# Nanobody substitutions against a Bacteroidales anti-sigma factor antagonist

The site on this anti-sigma factor antagonist, from a Bacteroidales bacterium, mixes greasy helical surface with polar side chains and loop backbone. A binder has to cover the nonpolar part without burying polar groups unpaired. All structures and binding outcomes here came from computation, and none was measured.

Target sequence: MISINKRDRIDIISINSDRIDALTAENLKNEIARVLNKTHPMVILNLEGVYYIDSTGFGCLLTAYKTARDNYGVLKFACSETKVSESFHILNLNTVFEIFENLEDCIRSFSI

Starting nanobody: EVQLVESGGGLVQAGGSLRLSCVASGITLSSPIMAWYRQPPGNERDWVATILDDFTQYADSVKGRFTVSRDNAKNTLYLQMNSLEPEDTATYYCWDFDENIWGQGTLVTVSS

Structure prediction before any mutation:
Amino acid sequence: MISINKRDRIDIISINSDRIDALTAENLKNEIARVLNKTHPMVILNLEGVYYIDSTGFGCLLTAYKTARDNYGVLKFACSETKVSESFHILNLNTVFEIFENLEDCIRSFSI
Amino acid sequence: EVQLVESGGGLVQAGGSLRLSCVASGITLSSPIMAWYRQPPGNERDWVATILDDFTQYADSVKGRFTVSRDNAKNTLYLQMNSLEPEDTATYYCWDFDENIWGQGTLVTVSS
Repeated sequence: MISINKRDRIDIISINSDRIDALTAENLKNEIARVLNKTHPMVILNLEGVYYIDSTGFGCLLTAYKTARDNYGVLKFACSETKVSESFHILNLNTVFEIFENLEDCIRSFSI
Repeated sequence: EVQLVESGGGLVQAGGSLRLSCVASGITLSSPIMAWYRQPPGNERDWVATILDDFTQYADSVKGRFTVSRDNAKNTLYLQMNSLEPEDTATYYCWDFDENIWGQGTLVTVSS
């Protein structure tokens, strides 16, 4: 369901689906939770190639965000797909999540 | 058919309170994401509040005065509006993210 690459202390999660919806969200939530289940997780959720997220999918992302916070870590999002980016804005989640237009900008944000 | 029906609007003096209701028919409000928007007279529709499961978020202009909630048993979304101000005058709409449907609206008029 996910692919994980490490860059220094950052775990970069990529989604092996073009959708995060009711059919995929529970499994995805569990897989992401395993990555976040440590002290001070530093994680990027790379949404490149994800073209659709429904309410259940956004609930999954919020659960991940809360888990990272509860573990005193950081979760950031890289979102290059216009439709999904617009959904973040319509829902005003762009004021809660740290969202970057591409993976490299997101990675650089951890060095600042 | 899927419908959202708002109610609870009316005329209220500044400093007063109102509670808006949005009842869904033809669907359950098990959708994690619903929102309230408002359209002041002669203006565009502005975001007010979003609820995603038990996560809530508010526009800065209403933060601390408005509370969004829902009762899944009654299939109803609520907006509790306290300390109302004349600039809160608008038609209030509820919105379901997944179905992308709007109610017909309920008018709130706040007099000074």

Numbering is sequential along each chain rather than by an antibody scheme. Substitutions were always in the nanobody, and each variant was built on and compared with the working design, the best so far.

1. Asp54 to Gly and Phe55 to Ala altered CDR2, where the aspartate had no steady partner and the phenylalanine lay against target Leu62 and Val96. The pair was computed to be strongly unfavorable. No reliable binding pose emerged, possibly because nonpolar cover was lost and glycine loosened the loop.

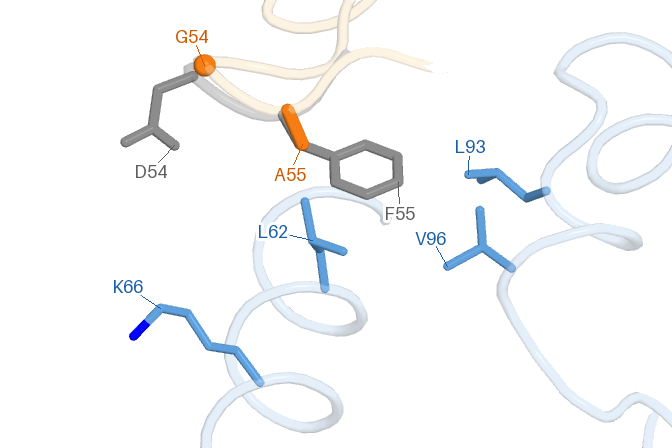
Phe55 to Ala and Asp54 to Gly near target Leu62, Lys66 and Val96, with old side chains gray, new ones orange and target residues blue. The close-ups each come from a single predicted structure, whose polar contacts are dashed; a bond that most other predictions lack is treated as absent in the text.

2. Pro32 to Lys changed a CDR1 residue resting on target Ser55, and Phe97 to Tyr changed a CDR3 ring contacting target Asp54, Ser55, Phe58, Ser87 and Leu91. This variant was computed to be strongly favorable and became the working design. Lys32 only grazed the target, while Tyr97 kept most of the packing and hydrogen-bonded to target Ser87 and the Ile53 backbone. Its hydroxyl probably satisfied polar groups beside the greasy patch, although neither substitution was tested alone.

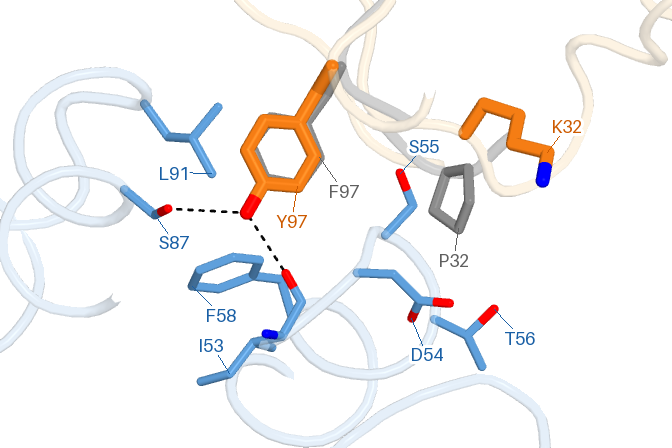
Phe97 to Tyr and Pro32 to Lys near target Ile53, Ser55, Phe58 and Ser87.

3. Ser31 to Thr and Lys32 to Asn replaced CDR1 residues that brushed target Ser55. The result was computed to be unfavorable. Their contacts stayed marginal and explained little, though binder Gln57 lost a hydrogen bond to target Asn92.

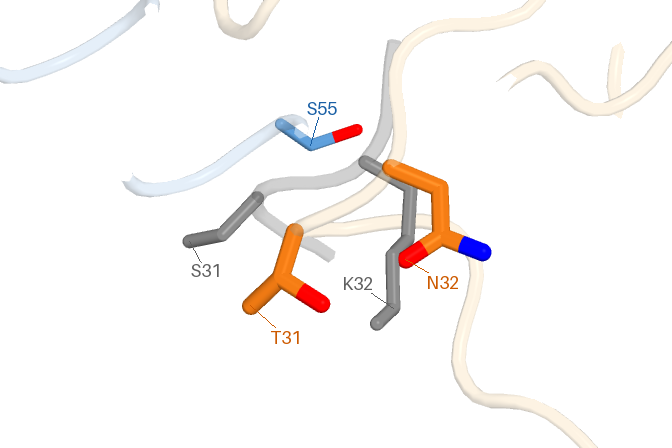
Ser31 to Thr and Lys32 to Asn beside target Ser55.

4. Tyr97 to Arg replaced the hydrogen-bonding ring, and Asp98 to Arg replaced a CDR3 carboxylate bonded to target Ser55 and close to the like-charged target Asp54. Together they were computed to be strongly unfavorable. The model found no dependable pose, suggesting that charge complementarity could not replace close fit.

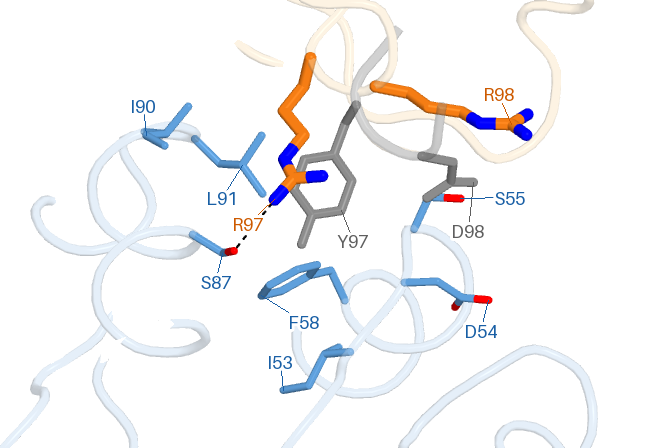
Tyr97 to Arg and Asp98 to Arg near target Asp54, Ser55 and Phe58.

5. Phe55 to Ile changed the ring then touching target Leu62, Leu93 and Val96, while Tyr97 to Phe removed the hydroxyl facing target Ile53 and Ser87. This was computed to be unfavorable. Ile55 reached only Leu62, and Phe97 kept its packing without the hydrogen bonds. Either loss could have outweighed a new salt bridge from binder Asp54 to target Lys66.

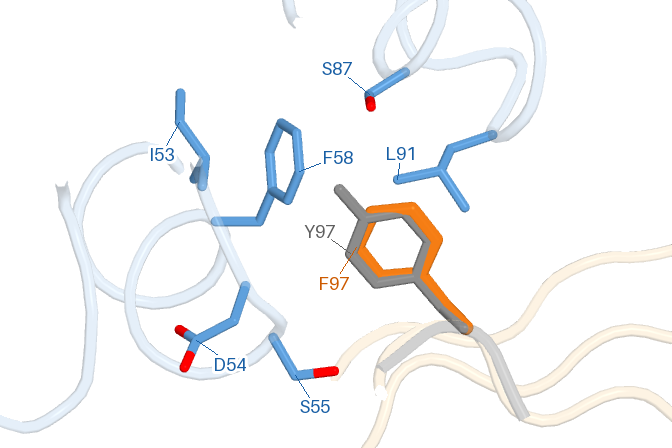
Tyr97 to Phe near target Ile53, Phe58 and Ser87.

6. Ser31 to Asn changed a residue skimming target Ser55 and Thr56, and Phe55 to Leu changed the ring on target Leu62, Leu93 and Val96. The combination was computed to be favorable, and both were carried forward. Asn31 remained peripheral, while Leu55 held Leu62 and Val96. Binder Asp54 paired with target Lys66, and binder Gln57 switched its hydrogen bond from the side chain of target Asn92 to its backbone. Leucine may have let CDR2 settle better while preserving nonpolar cover.

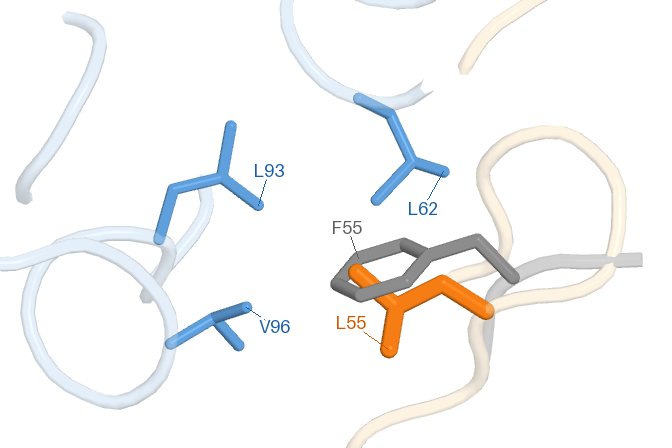
Phe55 to Leu near target Leu62, Leu93 and Val96.

7. Thr50 to Asn altered a CDR2 residue in faint contact with target Leu91, and Tyr97 to Ile replaced the ring beside target Phe58. The outcome was computed to be strongly unfavorable. Asn50 bonded to the Leu91 backbone, but Ile97 retained only Leu91, probably being too short to span the ring's site.

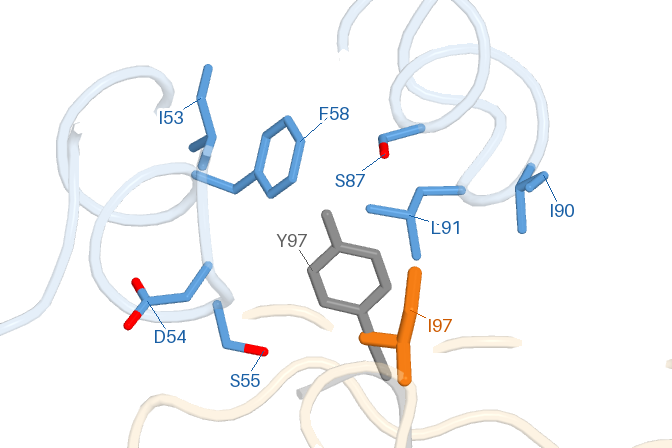
Tyr97 to Ile near target Phe58, Ser87 and Leu91.

8. Leu55 to Tyr enlarged the residue on target Leu62 and Val96, and Tyr97 to Asp replaced the ring between target Asp54 and Phe58. These were computed to be strongly unfavorable, leaving no credible pose. A carboxylate would plausibly be both repelled and poorly solvated there.

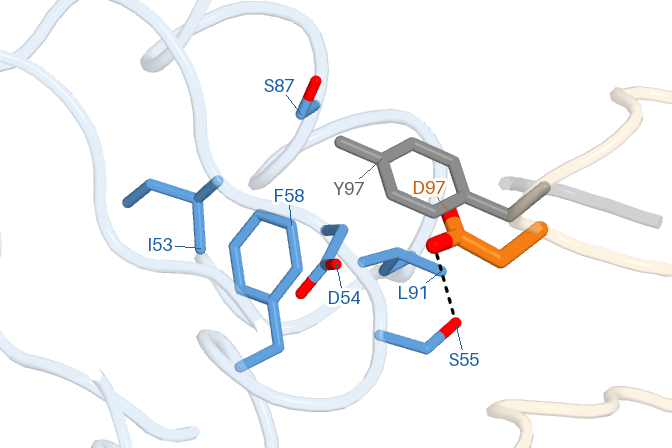
Tyr97 to Asp near target Asp54, Phe58 and Leu91.

9. Ile33 to Arg changed a CDR1 residue nestled against target Ser55, Phe58 and Leu91, while Asp98 to Asn neutralized another partner of Ser55. The variant was computed to be strongly unfavorable and could not be placed reliably. Burying arginine may have been costly, and the amide may have accepted hydrogen bonds less well.

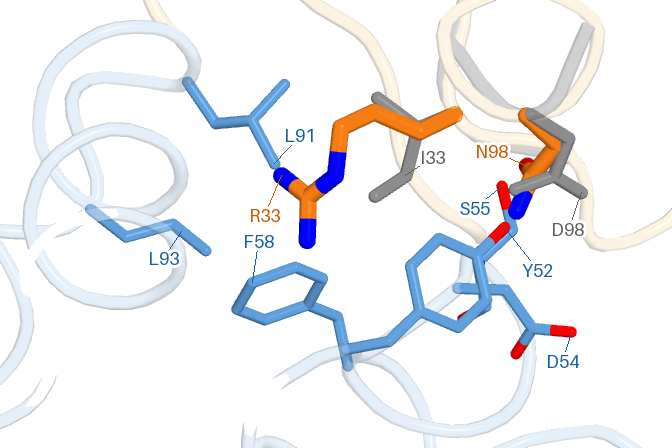
Ile33 to Arg and Asp98 to Asn, laid onto the earlier design's pose, near target Ser55, Phe58 and Leu91.

10. Ile33 to Val trimmed the side chain on target Phe58 and Leu91, and Asp53 to Leu replaced a CDR2 residue grazing target Gly59 and Leu62. The effect was computed to be about neutral, so neither was kept. Val33 preserved the isoleucine's contacts and Leu53 packed against Gly59 and Leu62, but binder Gln57 lost target Asn92, perhaps cancelling any gain.

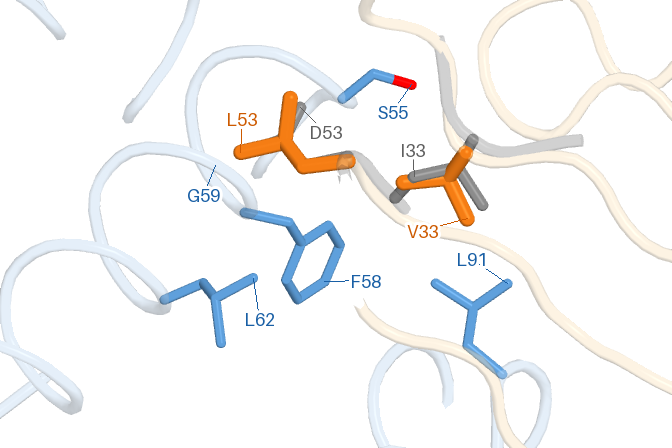
Ile33 to Val and Asp53 to Leu near target Phe58, Gly59 and Leu62.

11. Ile33 to Val, at the same patch, came with Met34 to Leu, at a CDR1 position without steady target contact. This too was computed to be roughly neutral and was not retained. Leu34 stayed off the interface, and the similarly branched valine apparently stood in for isoleucine.

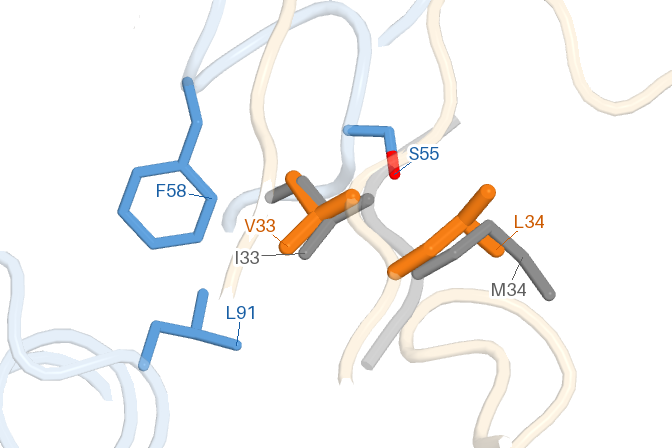
Ile33 to Val and Met34 to Leu, with target Ser55, Phe58 and Leu91.

12. Ile33 to Val accompanied Gln57 to Arg, replacing a CDR2 amide bonded to target Thr95 and the backbone of target Leu91 and Asn92. The pair was computed to make little difference and was set aside. Arg57 kept Thr95 and reached target Val96, while binder Thr50 and framework Tyr37 bonded to the target backbone at Leu91 and Ile90, respectively, possibly compensating for glutamine's lost bonds.

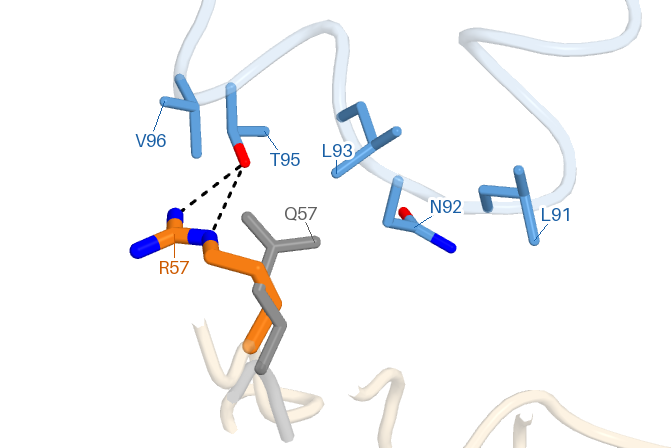
Gln57 to Arg near target Asn92, Thr95 and Val96.

13. Asp53 to Asn changed a light contact with target Gly59 and Leu62, and Leu55 to Ala shortened the cover over target Leu62 and Val96. This was computed to be strongly unfavorable. Asn53 hardly reached the target, Ala55 merely brushed Leu62, and binder Gln57 lost target Thr95. As in variant 1, alanine seemed too small.

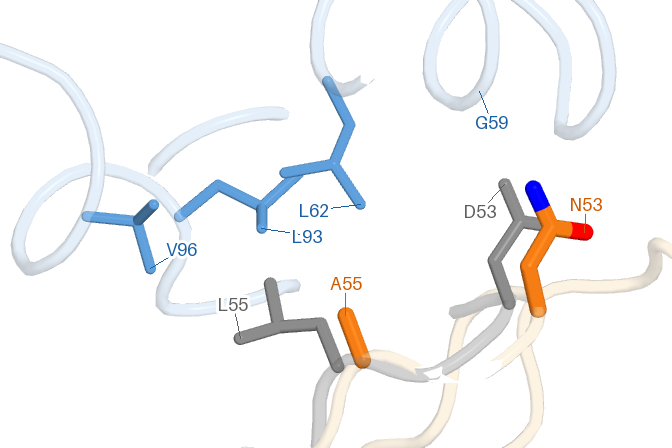
Leu55 to Ala and Asp53 to Asn near target Gly59, Leu62 and Val96.

14. Ile33 to Val, beside target Phe58, was joined by Asp54 to Leu, replacing the partner of target Lys66. The result was computed to be unfavorable. Val33 kept its contacts, but Leu54 found no steady partner. Since valine had appeared in neutral variants, the lost salt bridge was the likelier cause.

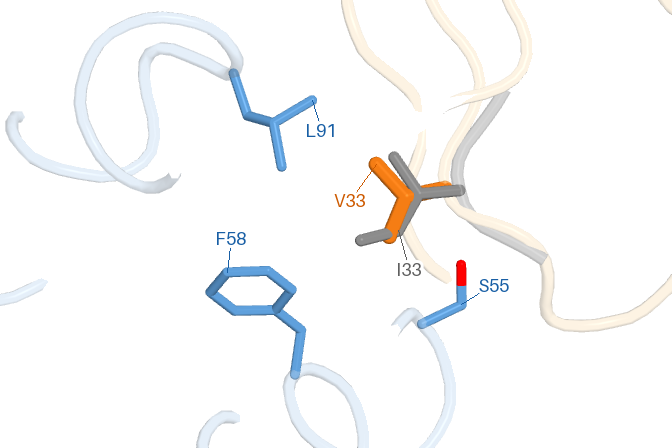
Ile33 to Val near target Ser55, Phe58 and Leu91.

15. Ile33 to Phe enlarged the residue on target Phe58 and Leu91, while Gln57 to Ser shortened the link to target Leu91, Asn92 and Thr95. Together they were computed to be strongly unfavorable. Phe33 kept the same partners, but Ser57 made no hydrogen bonds to the target. Serine probably lacked reach, though crowding by the ring remained possible.

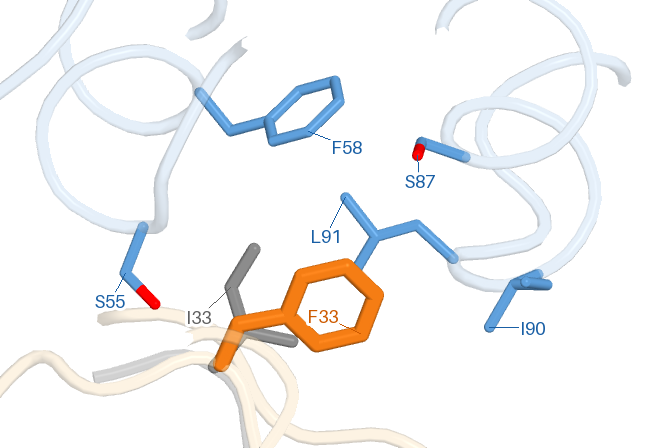
Ile33 to Phe near target Phe58, Ile90 and Leu91.

16. Leu55 to Glu changed the contact with target Leu62 and Val96, and Asp98 to Leu replaced the carboxylate bonded to target Ser55. The variant was computed to be strongly unfavorable, with no trustworthy pose. Each substitution probably mismatched its surroundings, putting charge on nonpolar surface or hydrocarbon against polar groups.

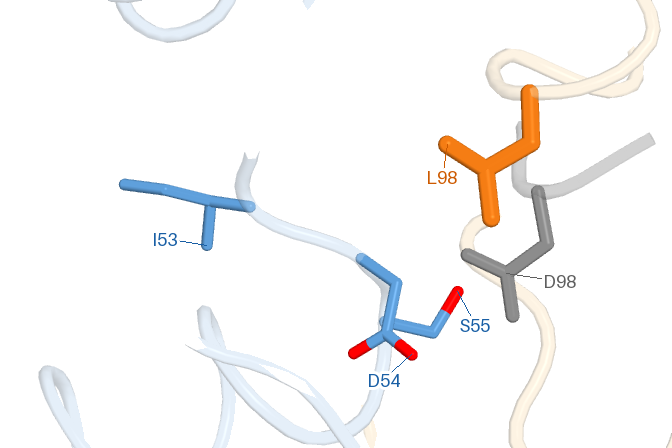
Asp98 to Leu near target Asp54 and Ser55.

17. Lys32 to Thr and Thr50 to Trp replaced residues in slight contact with target Ser55 and Leu91, respectively. These were computed to be strongly unfavorable. Thr32 bonded to Ser55 and Trp50 engaged Leu91, but binder Leu52 lost target Phe58 and Leu62, and the salt bridge to target Lys66 disappeared. The bulky indole may have displaced CDR2.

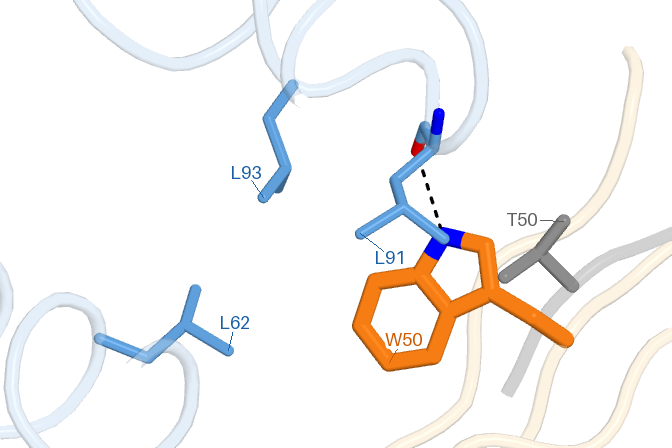
Thr50 to Trp near target Leu62, Leu91 and Leu93.

The best design was variant 6, carrying Ser31 to Asn, Pro32 to Lys, Phe55 to Leu and Phe97 to Tyr. It was computed to be much more favorable than the start, with a confidently modelled interface.

Final nanobody: EVQLVESGGGLVQAGGSLRLSCVASGITLSNKIMAWYRQPPGNERDWVATILDDLTQYADSVKGRFTVSRDNAKNTLYLQMNSLEPEDTATYYCWDYDENIWGQGTLVTVSS

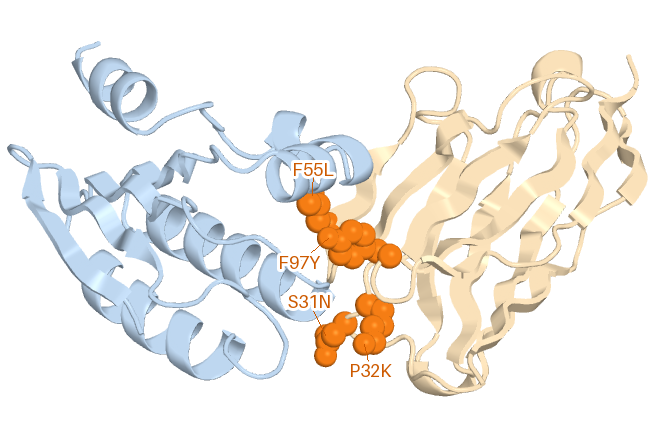
The final complex, with the target pale blue, the binder pale orange and side chains differing from the start as orange spheres.

The predictions favored nonpolar cover of target Phe58, Leu62, Ile90, Leu91 and Val96, supplied by binder Ile33 (or valine), Leu52, Leu55 and Trp95, with Tyr97 adding both packing and hydrogen bonds. Around that core, they favored binder Asp98 at target Ser55, binder Asp54 at target Lys66, and a long polar side chain at binder position 57 reaching target Thr95. Although substitutions were only tested in pairs, the predictions argued against charge at binder positions 33, 55 and 97, very short side chains at 55 and 57, bulk at 50, and giving up Tyr97 or Asp98.